The binder covered a largely β-strand surface on a PH domain-containing protein from Bacillales, where lysine and arginine side chains lay among valines and tyrosines.

Target sequence: MRVIAEQPYVKVERYIALTGKHYIEDDRTLYLCTDRILSKYHEFPLEIVWDVSYRRVGPRGGLLYLHTKKGVNVYTVKESPEQFIEAFRNVK

The starting minibinder, a helical chain of 78 residues, was the first parent sequence: SLNERLYAQFMALNETDEEFDEVKRLLKRKYGRRFGRIGVNVEDVEMAGELAGVLFLLPERDIRAFIAEAARRKRARQ

Co-folded model of the target and the binder:
Amino acid sequence: MRVIAEQPYVKVERYIALTGKHYIEDDRTLYLCTDRILSKYHEFPLEIVWDVSYRRVGPRGGLLYLHTKKGVNVYTVKESPEQFIEAFRNVK
Amino acid sequence: SLNERLYAQFMALNETDEEFDEVKRLLKRKYGRRFGRIGVNVEDVEMAGELAGVLFLLPERDIRAFIAEAARRKRARQ
Repeated sequence: MRVIAEQPYVKVERYIALTGKHYIEDDRTLYLCTDRILSKYHEFPLEIVWDVSYRRVGPRGGLLYLHTKKGVNVYTVKESPEQFIEAFRNVK
Repeated sequence: SLNERLYAQFMALNETDEEFDEVKRLLKRKYGRRFGRIGVNVEDVEMAGELAGVLFLLPERDIRAFIAEAARRKRARQ
């Protein structure tokens, strides 16, 4: 499987322990391949990915959206995903 | 920028678990059917940052209106 582009994103996860509620910020990556977009737990064939878009909400980062046949997936990114989006459009 | 300000205002409205639950319920009530049409289920959202991502799918005027309503409800609870 060939990776064409990568996009770091963050997932904040909550867990409950005896000492109370805790939060972990997990660093993850979206991978653009020739025929799909991959994350740690999900796979999106490119034929079902209609668009990739971005809304800036901070000084360096914002909200990345995968618009798919099955719905919209949102990812919090700390860096502008301009290069990832451009790579997606070149493969599509 | 306006998006930065709106995002910060929204995040301030759901800093506790109780506040997050209230804001999530309001978003589902006001826009849940609309989000469902684009394959987004508000009930699946677990964190405020993700909820912001869902909210920010709306046109700006709807984002502003929602934030204003959520702020009003927070003040009424004090």

All structures and binding outcomes here were computed, and none was measured.

## Design 1: I38L and G53V

The I38L/G53V variant was predicted to bind far more weakly than the parent sequence. No reliable pose emerged. In the parent, I38 in helix 2 only grazed the target, while the backbone of G53 in helix 3 hydrogen-bonded to target Y65. A branched valine may have obstructed that close approach.

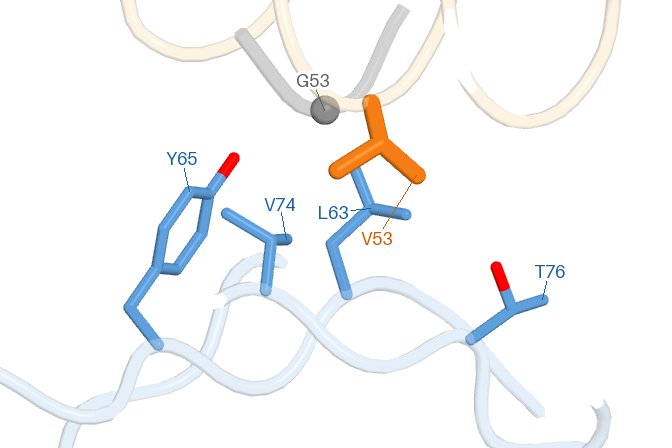
G53V (old side chain gray, new orange) near target L63, Y65, V74 and T76 (blue). In every panel, a dashed line is a polar contact in that particular model; the text goes by what most predictions agree on, which may be fewer bonds.

## Design 2: Y7R and V40Q

Predicted affinity after Y7R and V40Q stood far below the parent's. The variant could not be placed confidently. Y7 in helix 1 had rested on target V57, and loop residue V40 on target V72. Charged or polar replacements probably suited these nonpolar partners poorly.

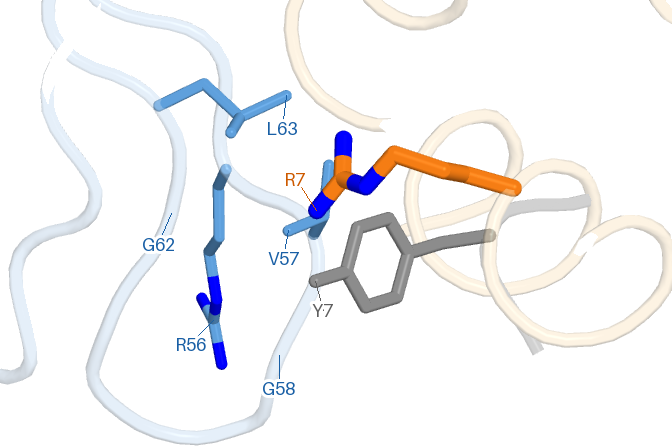
Y7R, overlaid on the earlier pose, near target R56, V57 and L63.

## Design 3: E4K and L57R

With E4K and L57R, computed affinity declined steeply. The pose became uncertain. E4 in helix 1 had lain against target V57 and G58, and L57 in helix 3 against target Y65 and V72. Both mutations added positive charge, plausibly unwelcome on this basic surface.

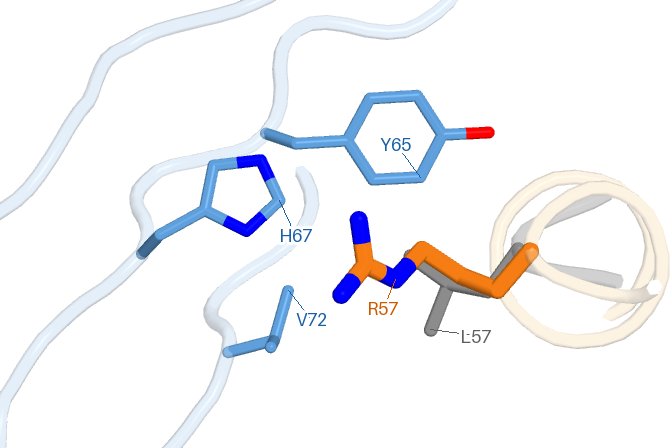
L57R near target Y65, H67 and V72.

## Design 4: G39I and M47D

According to the structural model, the loop mutations G39I and M47D increased binding. Where glycine had made little contact, I39 met target G71 and formed a backbone hydrogen bond with V72. M47 had packed against target V12, R14 and Y23; aspartate kept V12 and added a salt bridge to K11. Either mutation could have helped, and this became the parent sequence.

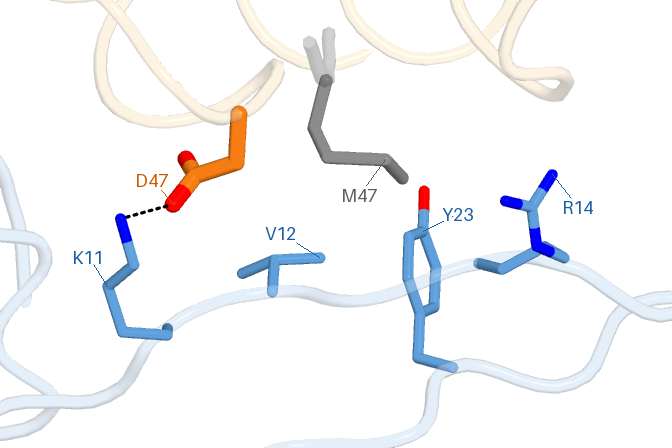
M47D near target K11, V12, R14 and Y23.

## Design 5: E4Y and I38Q

The E4Y/I38Q variant was a weaker predicted binder than its parent. Tyrosine extended the contacts of position 4 across target R56 to P59, but glutamine lost the packing of I38 on target V72, and neighboring binder residues I39 and N41 also lost contacts. These losses may have outweighed the gain.

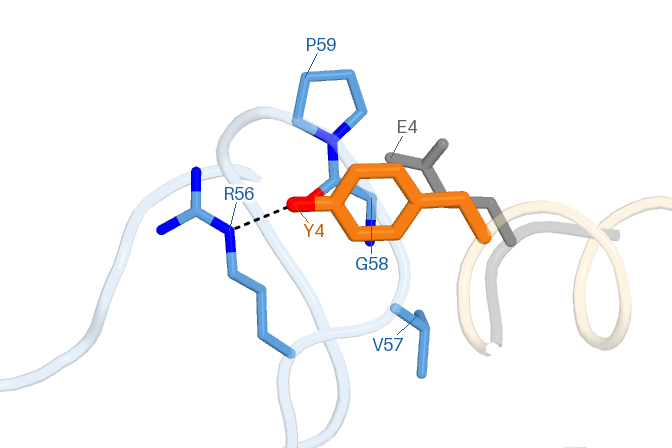
E4Y near target R56, V57, G58 and P59.

## Design 6: E4W and E15R

Modelled affinity after E4W and E15R fell well below the parent's. Tryptophan met the same target residues as glutamate, V57 and G58. Loop residue E15 had formed a salt bridge with target K21, whereas arginine put a like charge against that lysine, a plausible penalty.

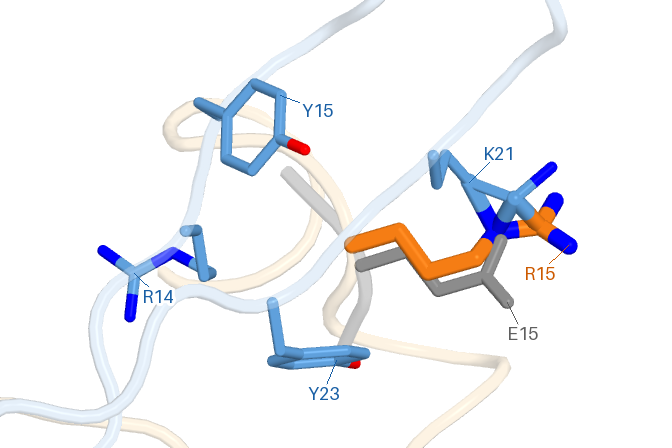
E15R near target R14, K21 and Y23.

## Design 7: N3K and E15R

For N3K with E15R, predicted affinity dropped sharply. In helix 1, N3 had hydrogen-bonded to the backbone of target R56; lysine instead lay against the similarly charged R55. R15 made no lasting contact, and the binder's I39 lost its backbone bond. Repulsion may have acted at both mutated sites.

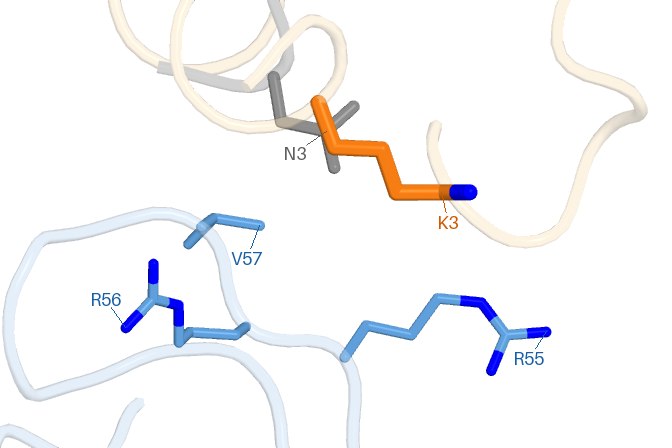
N3K near target R55, R56 and V57.

## Design 8: E4L and I39Q

In the model, E4L and I39Q greatly decreased binding. Leucine gained a backbone hydrogen bond to target V57 but left G58. Glutamine bonded to the backbone of target K69, giving up the contacts of I39 with G71 and V72. The new bonds apparently did not compensate.

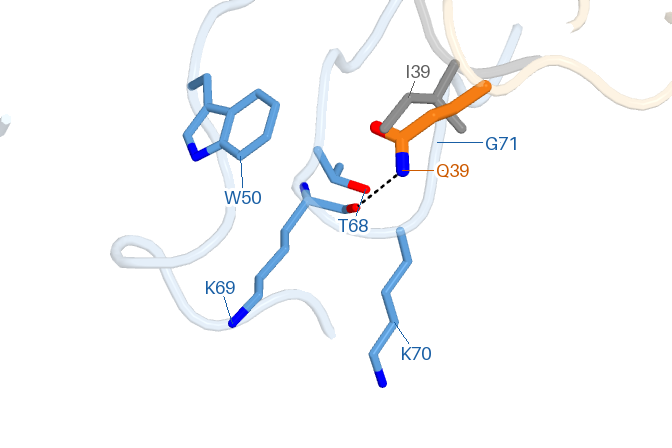
I39Q near target K69, K70 and G71.

## Design 9: N14A and I63R

The N14A/I63R variant was predicted to be a stronger binder than its parent. Loop residue N14 had lacked a stable partner, but the backbone of A14 hydrogen-bonded to target Y23, as did that of the binder's E15. The smaller side chain may have let the loop settle. In helix 4, R63 brought a like charge near target R55, which isoleucine had only brushed, so its contacts did not explain the gain. Both mutations were carried forward.

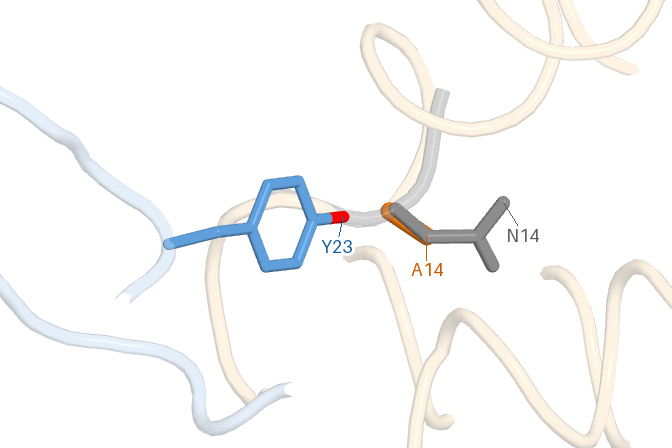
N14A near target Y23.

## Design 10: I39G and E46Q

Computed affinity after I39G and E46Q stood far below the parent's. Glycine lost the backbone hydrogen bond to target V72. The backbone of loop residue E46 had bonded to target R14, whereas glutamine held no steady contact. Removing negative charge near this arginine may have loosened the loop.

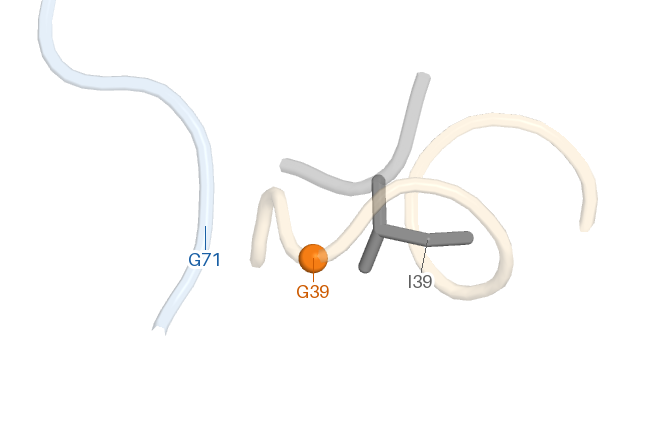
I39G near target G71.

## Design 11: N3D and I39G

With N3D and I39G, predicted affinity improved. Aspartate exchanged the contacts of N3 with target R56 and V57 for a salt bridge to R55, while G39 again lost the bond to target V72. Charge pairing was the likelier benefit, and the tolerance of glycine here cast suspicion on E46Q in design 10. This became the parent sequence.

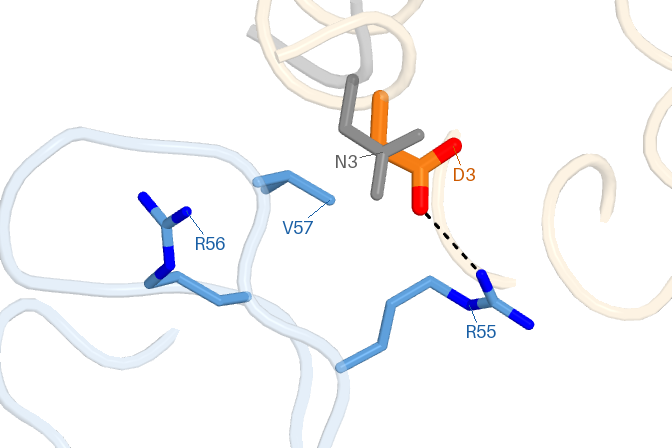
N3D near target R55, R56 and V57.

## Design 12: S1K and E46A

According to the model, S1K and E46A strongly decreased binding. Neither serine nor lysine at the binder's N terminus engaged the target steadily. Alanine lost the backbone bond of E46 to target R14. Since alanine retains a backbone, the acidic side chain may have helped position the loop.

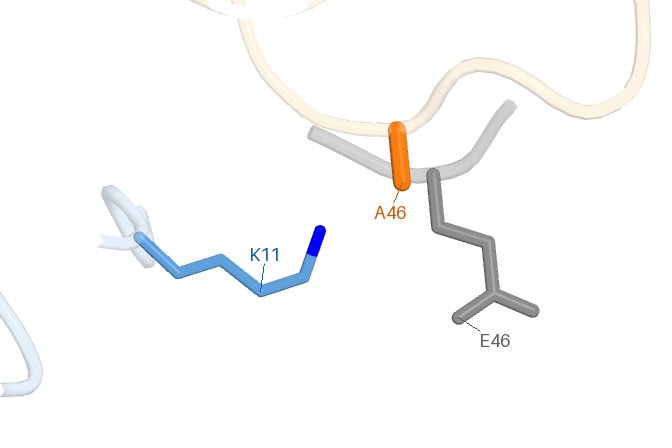
E46A near target K11.

## Design 13: D3N and D47E

The D3N/D47E variant was expected to bind more weakly than its parent. Asparagine lost the salt bridge to target R55. E47 packed against target K11 and V12 without the salt bridge of D47, although the binder's E46 now paired with K11. At position 47, side-chain length seemed to matter alongside charge.

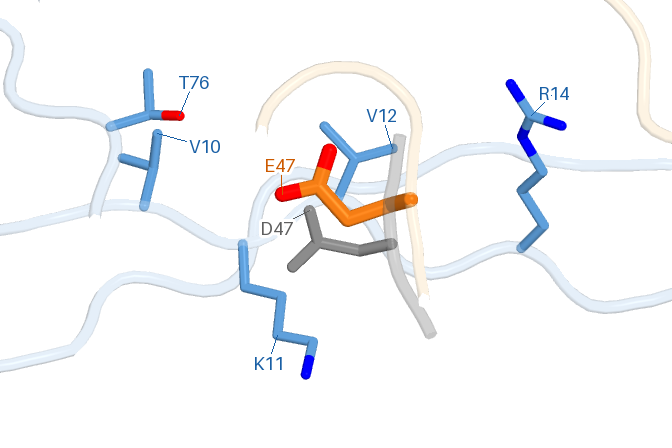
D47E near target K11, V12 and R14.

## Design 14: E4Y and G53Y

Predicted affinity after E4Y and G53Y lay far below the parent's. No dependable pose was found. E4 had by now formed a salt bridge with target R56, which tyrosine could not replace. Because E4Y had retained a pose in design 5, crowding by Y53 near target Y65 was the likelier disruption.

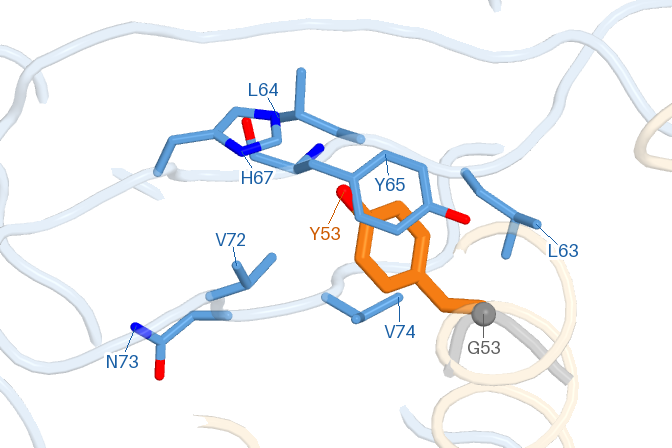
G53Y, overlaid on the earlier pose, near target L63, Y65 and V74.

## Design 15: F56L and K74D

For F56L with K74D, modelled affinity declined markedly. F56 in helix 3 had spanned target R55, V57 and L63, but leucine reached only R55. D74 in helix 4 removed a like charge near target K21 without finding a partner. Lost aromatic packing probably outweighed any electrostatic relief.

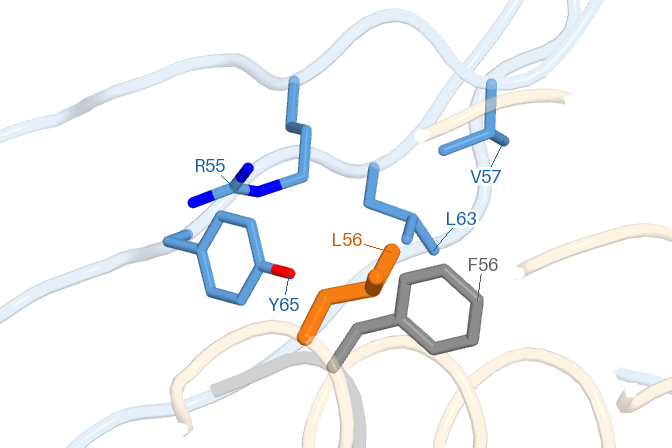
F56L near target R55, V57, L63 and Y65.

## Design 16: E15R and E50A

In the model, E15R and E50A substantially decreased binding. Arginine kept the packing of E15 on target K21 and Y23 but lost its salt bridge and backbone bond. Alanine in helix 3 removed the salt bridge from E50 to target K11. Either lost charge pair could have been costly.

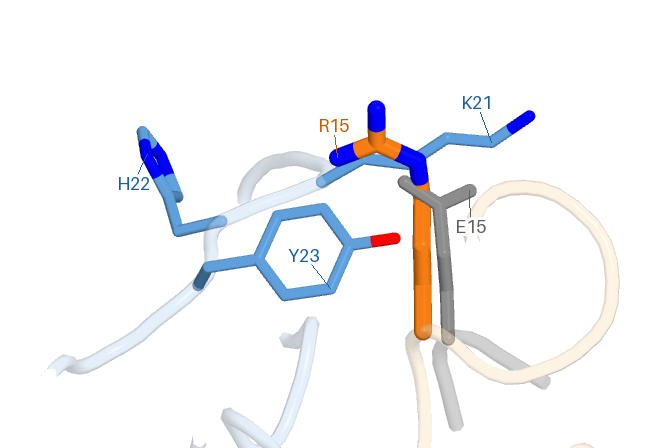
E15R near target K21, H22 and Y23.

## Design 17: M11A and D47H

The M11A/D47H variant was a far weaker predicted binder than its parent. M11 in helix 1 had packed against and hydrogen-bonded to target Y23, and alanine did neither. Histidine kept the contact with target V12 but lost the salt bridge to K11. Both losses plausibly contributed.

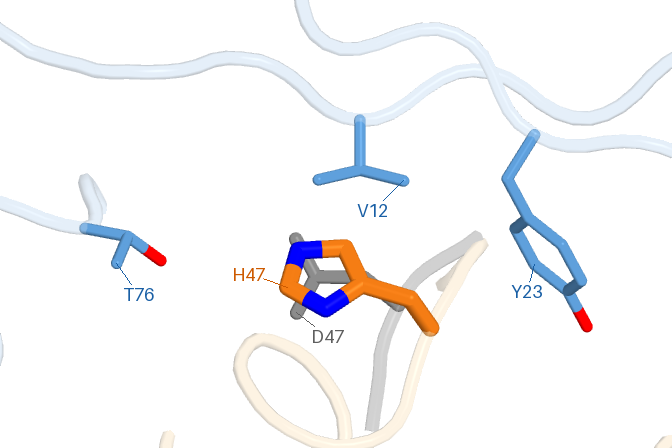
D47H near target V12, Y23 and T76, with the old binder overlaid on the new pose.

## What the predictions favored

Design 11 was best overall, with a confidently modelled interface and far stronger predicted binding than the start. It carried N3D, N14A, M47D and I63R, with position 39 restored to glycine.

Final sequence: SLDERLYAQFMALAETDEEFDEVKRLLKRKYGRRFGRIGVNVEDVEDAGELAGVLFLLPERDRRAFIAEAARRKRARQ

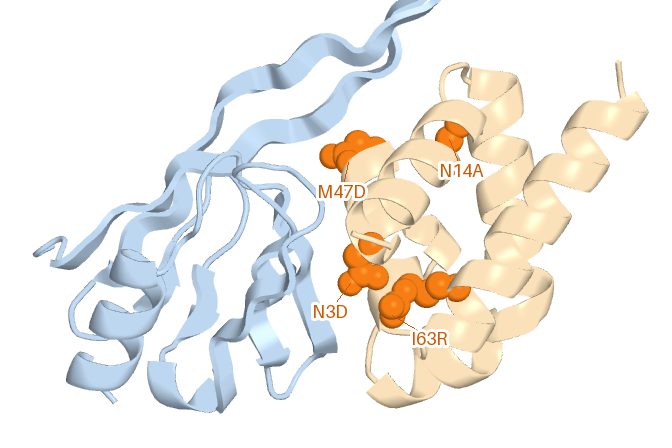
The final complex, with the target pale blue, the binder pale orange and side chains differing from the start as orange spheres.

Although paired mutations left individual contributions uncertain, the predictions favored acidic binder residues facing the target's basic ones: D3 at R55, E4 at R56, E15 at K21, E46 near R14, and D47 and E50 at K11. They also favored nonpolar packing, with Y7 and F56 on target V57, V40 on target V72, L57 on target Y65, and M11 beside a small A14 at target Y23.

The predictions argued against enlarging G53, shrinking F56 or M11, lengthening D47, removing the interface acids, or adding positive charge at binder positions 3, 4, 7, 15 and 57.